Scientist: The target is a putative 2OG-Fe(II) oxygenase from Acaryochloris: MSINAQSNVEYKVINQQVYNIQLMDRQVETKIQFVSENPNDATISKYVALEHCFSDQECDTIETYFSQVKAMTGEVGGKSVHKATRDSTLHWLRLNDHPDSVWIYEKIMHHVAQVNAENWQFRLDGFESSIQLTEYEPGGHYTWHQDIGSRRSGLRKLSVSVQLSDPETYVGGGLELHATQKPVMMPRSRGTLVIFPSYTLHRVTAMTEGTRRALVTWIGGLEAYR

The starting nanobody, numbered sequentially along its chain, is: EVQLVESGGGLVQAGGSLRLSCAASGSTIRRYLVGWYRQAPGKQRVVVASIARFVPPEYSNSVKGRFTISRDNAKNTVYLQMNSLKPEDTAVYYCWLYRGPDDNYWGQGTQVTVSS

Predicted structure:
Amino acid sequence: MSINAQSNVEYKVINQQVYNIQLMDRQVETKIQFVSENPNDATISKYVALEHCFSDQECDTIETYFSQVKAMTGEVGGKSVHKATRDSTLHWLRLNDHPDSVWIYEKIMHHVAQVNAENWQFRLDGFESSIQLTEYEPGGHYTWHQDIGSRRSGLRKLSVSVQLSDPETYVGGGLELHATQKPVMMPRSRGTLVIFPSYTLHRVTAMTEGTRRALVTWIGGLEAYR
Amino acid sequence: EVQLVESGGGLVQAGGSLRLSCAASGSTIRRYLVGWYRQAPGKQRVVVASIARFVPPEYSNSVKGRFTISRDNAKNTVYLQMNSLKPEDTAVYYCWLYRGPDDNYWGQGTQVTVSS
Repeated sequence: MSINAQSNVEYKVINQQVYNIQLMDRQVETKIQFVSENPNDATISKYVALEHCFSDQECDTIETYFSQVKAMTGEVGGKSVHKATRDSTLHWLRLNDHPDSVWIYEKIMHHVAQVNAENWQFRLDGFESSIQLTEYEPGGHYTWHQDIGSRRSGLRKLSVSVQLSDPETYVGGGLELHATQKPVMMPRSRGTLVIFPSYTLHRVTAMTEGTRRALVTWIGGLEAYR
Repeated sequence: EVQLVESGGGLVQAGGSLRLSCAASGSTIRRYLVGWYRQAPGKQRVVVASIARFVPPEYSNSVKGRFTISRDNAKNTVYLQMNSLKPEDTAVYYCWLYRGPDDNYWGQGTQVTVSS
């Protein structure tokens, strides 16, 4: 199972192995982690993590939008929610307001399409909503949940998270997936792109210091649900 | 040479409907962000609606629920269906194609006038 490289960060993914992936005229060593619970079906992954998928410069560019987009209290099911369940600030990065952000959408879709073709083969139609920029400060968290629901969120197939903050600048705030018998902490390195089926139980652990910024979005495929 | 040609504007009574069209030539619209802006007399040009590949349509708050953007990639044309029109919708409506920061294009505009 392999993914051909087209950028500075490309991956081959097999059962928590690290691969060197040749990009054009240079090699890039990238740590890739995924877990399969069915050893006879190694193409069905529980998640994919692509470390350094976004460069430090790209992460810096994305972070500039946090000051440009109206902040909102974190939501569950499209409504503001009690802080015991989710304590975060979110910003919706809309193309109407920031057309120069279209490259972010395109880059995410590029990787999602490749990863989906090799792992899940869900029928995807595109983004379910605008990209959400999330911010967690001390006390910030999001309890165990799934990203699918009964209305528009029921159209989600894949959830996407991009780690934007330097992991040395905060404590807590880890993205944790309960995709196996024990929860697995996702890599925290800057620019890591994590893709997982939207039915996967996951959380953001409580923040104790600093600020964690991430980009989250959802890909649906959903003419069939109308 | 990229060209955008709007049509479908005109005079309409409040509560009425109009459908704007924008035919593109010299570039496909399929892969790019396309949309509609409007400029009321004495005001700045502002976004009304946009649509991109893989991204659902987006609308300004003042037109949500009343306007619908769509496109026909085979005809290389983007549309704006405007329902429940109000006098404050009176403006010149411009089609817009965004291919990059220094690579975007405007139509000549089409006048929409909504009488009370």

Colleague: All structures and outcomes here are computed, with no experimental confirmation.

Scientist: What does D102G in the binder's CDR3 do?

Colleague: Predicted affinity rises sharply, and the mutation is kept. Neither aspartate nor glycine makes a lasting contact with the target, so contacts don't explain the gain. Losing a charge or loosening the loop might contribute.

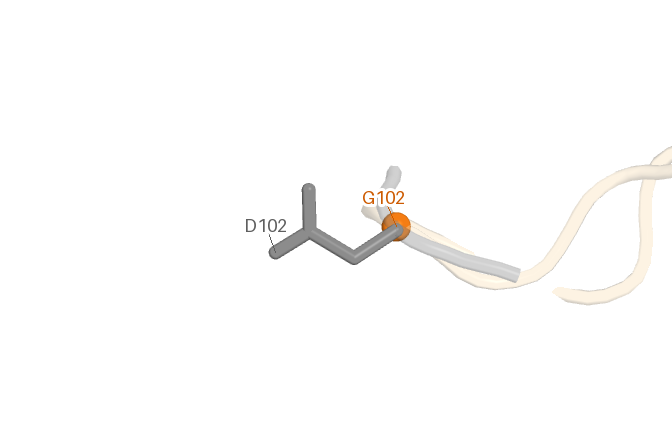
D102G, with the old side chain gray and the new residue orange; target residues, blue in close-ups, are too distant to appear. Only one of the repeated predictions is pictured each time, with dashes for its possible hydrogen bonds; a bond that most other predictions lack is treated as absent in the text.

Scientist: And P56W, in CDR2?

Colleague: It is computed to be strongly unfavorable, so proline stays. Proline rests against target Phe127, whereas tryptophan spreads across target Asp125 to Glu128, Arg152, Leu155 and Gly220, with a backbone hydrogen bond to Phe127. Proline's rigidity may matter more than those extra contacts.

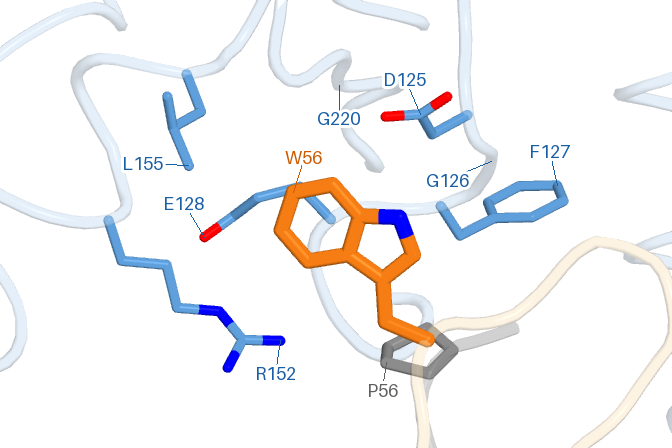
P56W with target Asp125 to Glu128, Arg152, Leu155 and Gly220.

Scientist: What about R30L in CDR1 together with N104S in CDR3?

Colleague: Predicted affinity rises, and both are carried forward. Neither position engages the target consistently before or after, and binder Phe54 loses its packing against target Phe127. The contacts offer no explanation, and neither mutation can be credited alone.

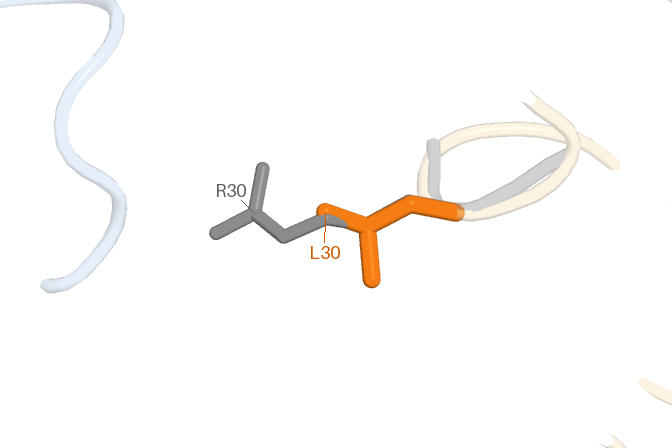
R30L, with the old binder overlaid on the new pose and no target residue near enough to draw.

Scientist: How does F54L in CDR2 fare?

Colleague: Predicted affinity falls steeply. Binder Phe54 lies against target Met109 and shares a backbone hydrogen bond with target Phe127, while the mutant cannot be placed reliably. Leucine is also hydrophobic, so the ring's size or flat shape probably matters.

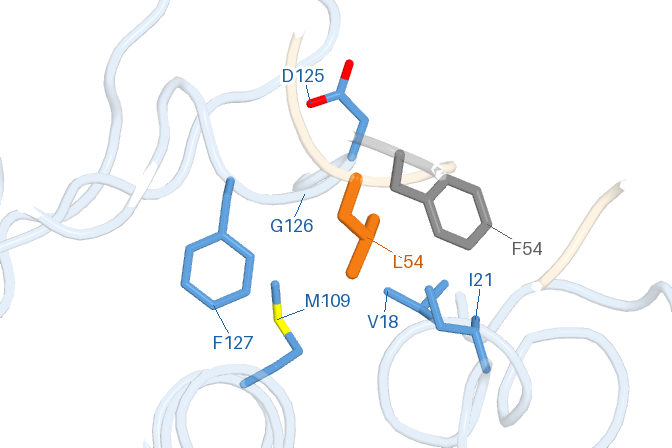
F54L with target residues including Met109 and Phe127.

Scientist: What happens with W96N in CDR3?

Colleague: That is computed to be very unfavorable. Tryptophan covers target Pro99, but asparagine finds no stable partner. The binder shifts, gaining hydrogen bonds from its Glu58 and Tyr59 to target Ser130 and Arg94, respectively. Aromatic rings pack well against proline, and these bonds apparently cannot replace that.

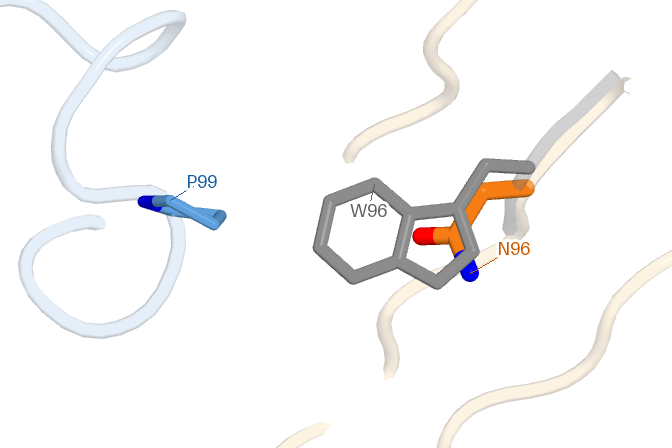
W96N beside target Pro99.

Scientist: And R53Y in CDR2?

Colleague: Predicted affinity falls a long way. Arginine only grazes target Asp25, yet with tyrosine the binding arrangement becomes uncertain. So faint a contact explains little, though a bulky ring may be hard to accommodate here.

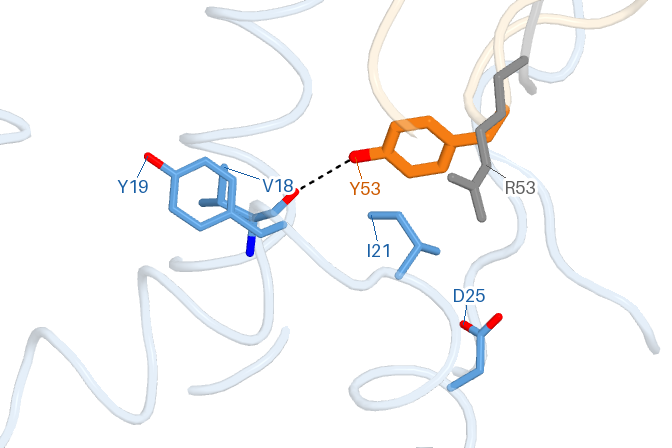
R53Y with target Val18, Tyr19, Ile21 and Asp25.

Scientist: What about V55Y in the same loop?

Colleague: It is computed to be highly unfavorable. Valine nestles among target Leu95, Tyr105 and Phe127, and the mutant has no dependable placement. Tyrosine is probably too large for that hydrophobic space.

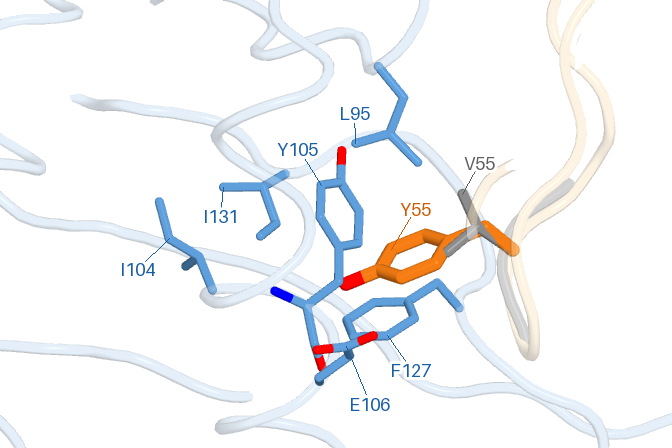
V55Y overlaid on the earlier pose, with target residues including Leu95, Tyr105 and Phe127.

Scientist: Suppose CDR2 takes both S50N and E58V?

Colleague: Predicted affinity falls sharply. Binder Ser50 hydrogen-bonds to target Asn96, while binder Glu58 packs against target Arg94 and Leu95 and bonds to the backbone of Leu95 and Asn96. The mutant docks differently, its valine meeting target Trp144, His178 and Leu201 and its asparagine brushing Trp144. Losing the polar network probably unseats it, though the two effects cannot be separated.

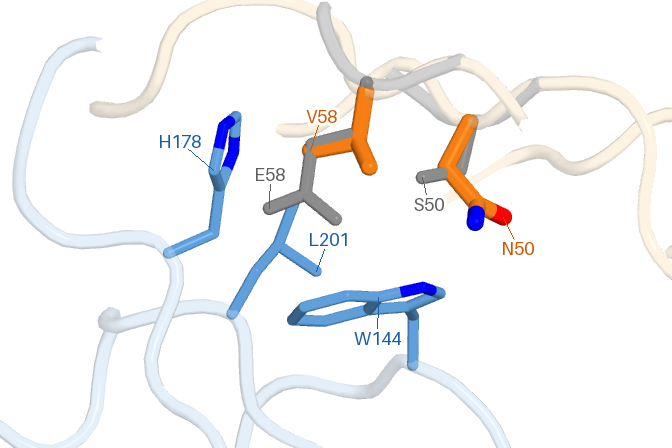
S50N and E58V with target Trp144, His178 and Leu201, the old binder overlaid on the new pose.

Scientist: What does Y59Q in CDR2 do?

Colleague: Predicted affinity is about unchanged, so tyrosine stays. Tyrosine skims target Asn96, whereas glutamine makes a backbone hydrogen bond to target Arg94, and binder Tyr98 loses contact with target Pro99. The ring at position 59 seems dispensable.

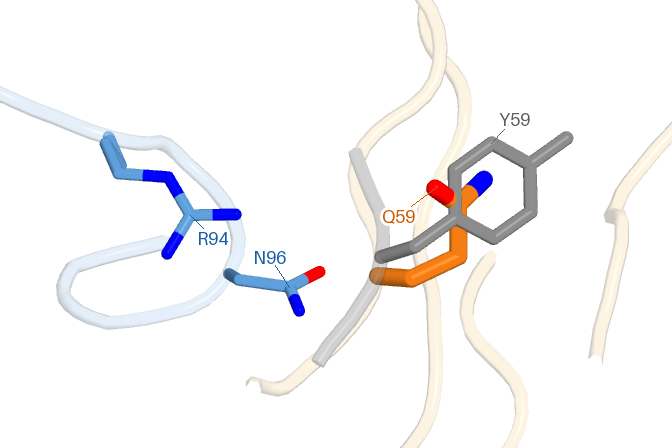
Y59Q with target Arg94 and Asn96.

Scientist: And S50I in CDR2 with Y98H in CDR3?

Colleague: The pair is computed to be strongly unfavorable, and no convincing complex emerges. Isoleucine lacks the hydroxyl that serine offers target Asn96, and histidine is smaller than the tyrosine lying across target Pro99, Asp100 and Val102. Either mutation could be responsible.

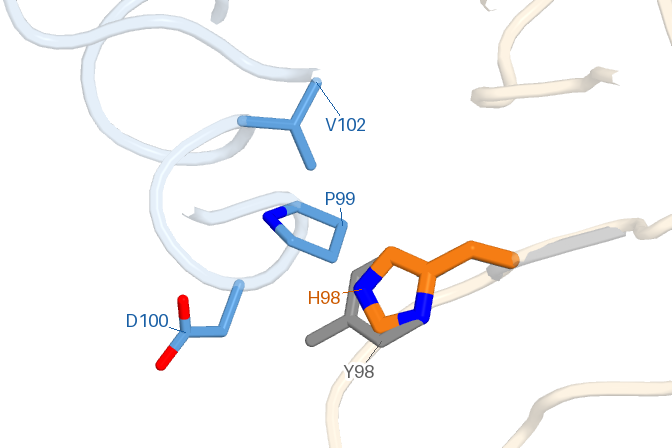
Y98H overlaid on the earlier pose, with target Pro99, Asp100 and Val102.

Scientist: How about E58T alone?

Colleague: Predicted affinity falls heavily, and the binder's position becomes unclear. Threonine is probably too short to reproduce glutamate's hydrogen bonds to the backbone of target Leu95 and Asn96.

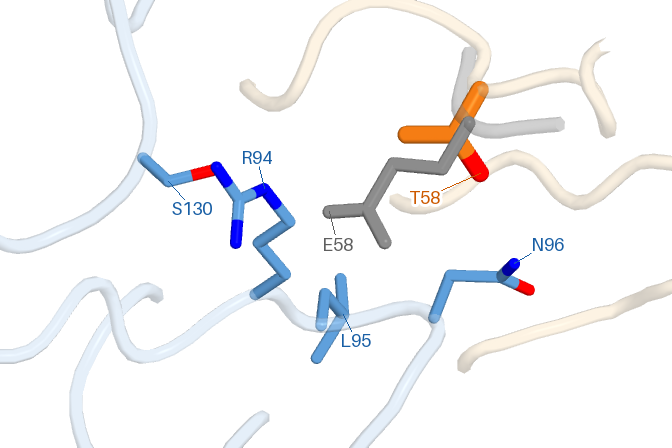
E58T with target Arg94, Leu95, Asn96 and Ser130.

Scientist: And F54V?

Colleague: It is computed to be very unfavorable. Phenylalanine's contacts with target Met109 and Phe127 give way to an unresolved arrangement, as with leucine. Both results suggest that smaller aliphatic groups cannot stand in for the ring.

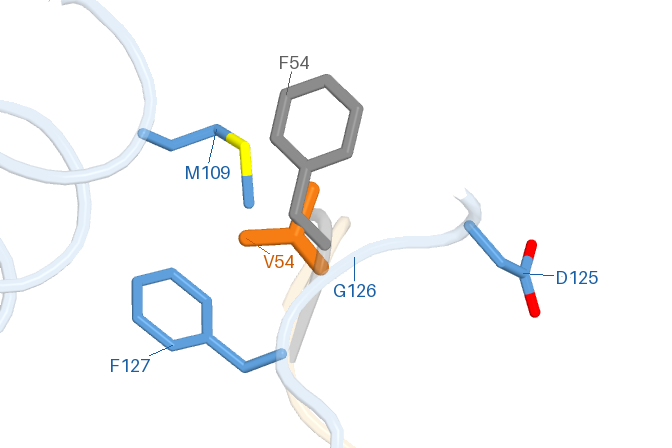
F54V with target Met109 and Asp125 to Phe127.

Scientist: What comes of A52L in CDR2?

Colleague: Predicted affinity rises, making this the best design so far. Alanine scarcely reaches target Leu95, while leucine packs against both Leu95 and Val102, plausibly filling a hydrophobic gap. The binder also shifts, so that its Leu33 meets target Val102 and its Glu58 hydrogen-bonds to target Ser130.

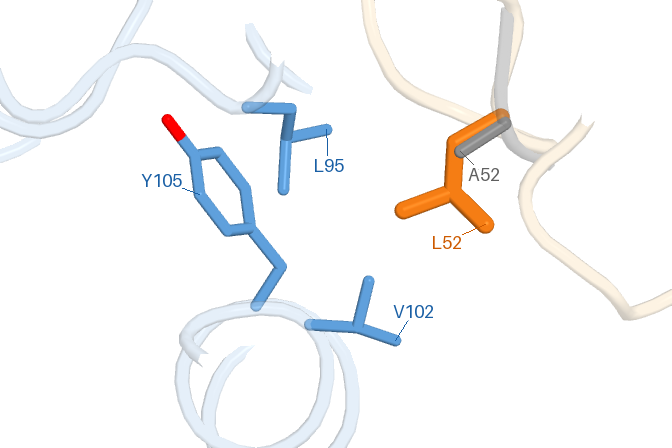
A52L with target Leu95, Val102 and Tyr105, the old binder overlaid on the new pose.

Scientist: And V55T on that background?

Colleague: That is computed to be unfavorable, so valine stays. The pose moves, although threonine keeps valine's contacts with target Leu95, Tyr105 and Phe127. The two are similar in shape, so the likely cost is putting a hydroxyl in hydrophobic surroundings.

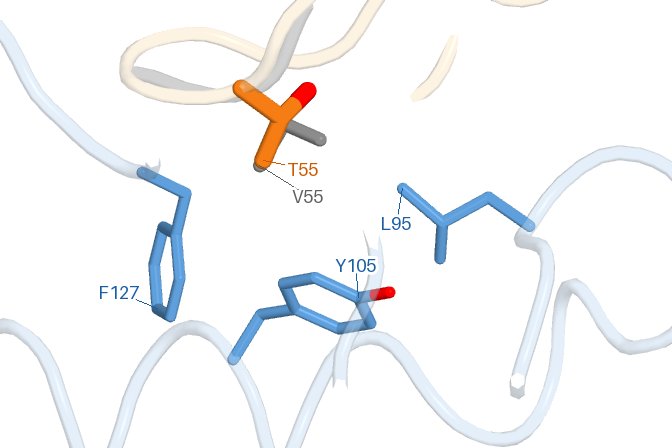
V55T with target Leu95, Tyr105 and Phe127.

Scientist: What about R53S?

Colleague: Predicted affinity holds roughly level, and arginine is retained. Its marginal contact, now with target Thr30, disappears, while binder Phe54 gains packing against target Tyr105, Glu106 and Phe127. Arginine seems unnecessary, which suggests that tyrosine's problem is its ring rather than the lost charge.

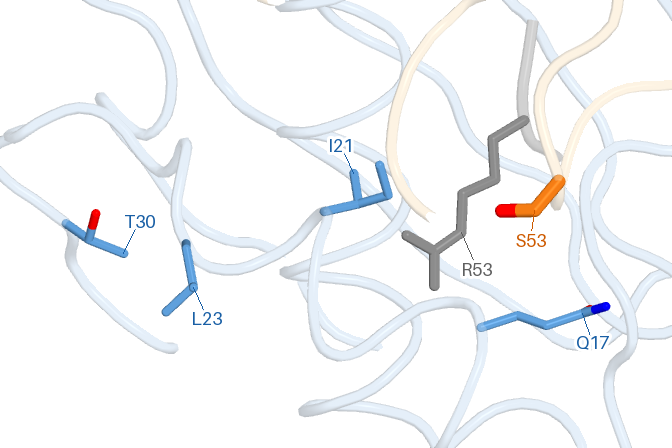
R53S with target Gln17, Ile21, Leu23 and Thr30.

Scientist: How does S50K fare?

Colleague: Predicted affinity falls steeply. Serine's hydrogen bonds to target Asn96 give way to a complex with no trustworthy geometry. Lysine probably overfills a site suited to a small hydroxyl group, which is consistent with both double mutants involving this position.

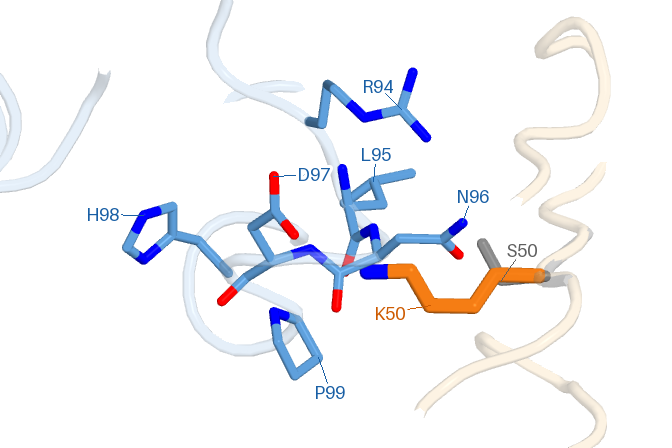
S50K overlaid on the earlier pose, with target Arg94 to Pro99.

Scientist: And Y98R?

Colleague: It is computed to be about neutral and is not kept. Tyrosine contacts target Pro99, Asp100 and Val102. In a shifted pose, arginine still touches Pro99 and forms a salt bridge with Asp100, which may offset the lost packing.

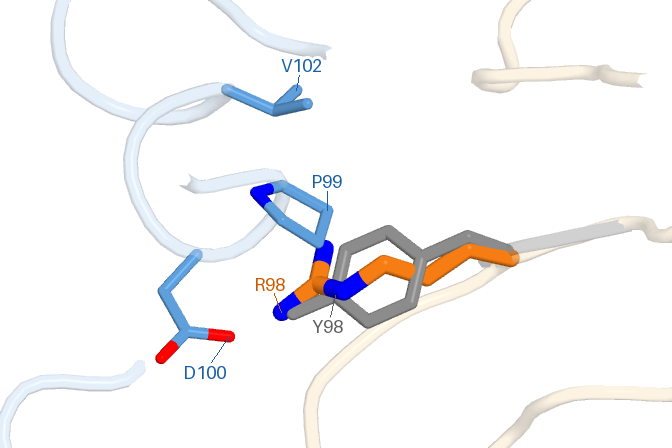
Y98R with target Pro99, Asp100 and Val102, the old binder overlaid on the new pose.

Scientist: Which design is best overall?

Colleague: The one carrying R30L, A52L, D102G and N104S. Its predicted affinity is far above the starting design's, and its interface is modelled with confidence: EVQLVESGGGLVQAGGSLRLSCAASGSTILRYLVGWYRQAPGKQRVVVASILRFVPPEYSNSVKGRFTISRDNAKNTVYLQMNSLKPEDTAVYYCWLYRGPGDSYWGQGTQVTVSS

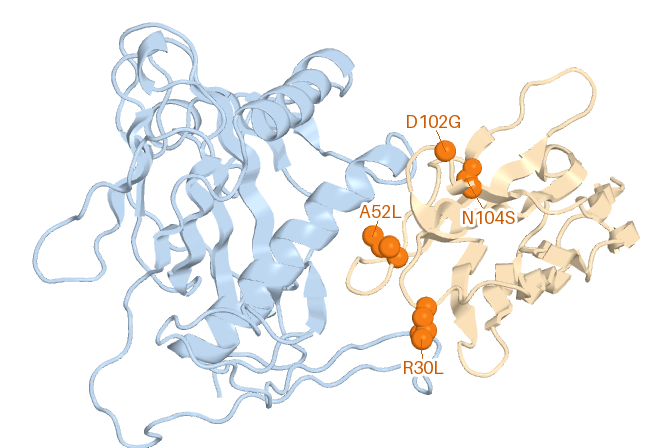
The final complex, with the target pale blue, the binder pale orange and the mutated side chains as orange spheres.

Scientist: So what does this target want from a binder?

Colleague: The predictions favor an interface led by CDR2. Binder Leu52 and Val55 supply medium-sized hydrophobic groups to the patch formed by target Leu95, Val102, Tyr105 and Phe127. Beside them, the binder does best with aromatic Phe54 against target Met109 and compact Pro56 against target Phe127. Its small Ser50 and longer, acidic Glu58 hydrogen-bond to the target loop around Asn96. In CDR3, Trp96 covers target Pro99, while binder position 98 accepts tyrosine or arginine.

Away from the contacts, the predictions favor binder Gly102 and the Leu30 and Ser104 pair, for unclear reasons. They argue against bulkier residues at binder positions 50, 55 and 56, tyrosine at 53, polarity at 55, shortening Glu58, and giving up the rings at 54 and 96.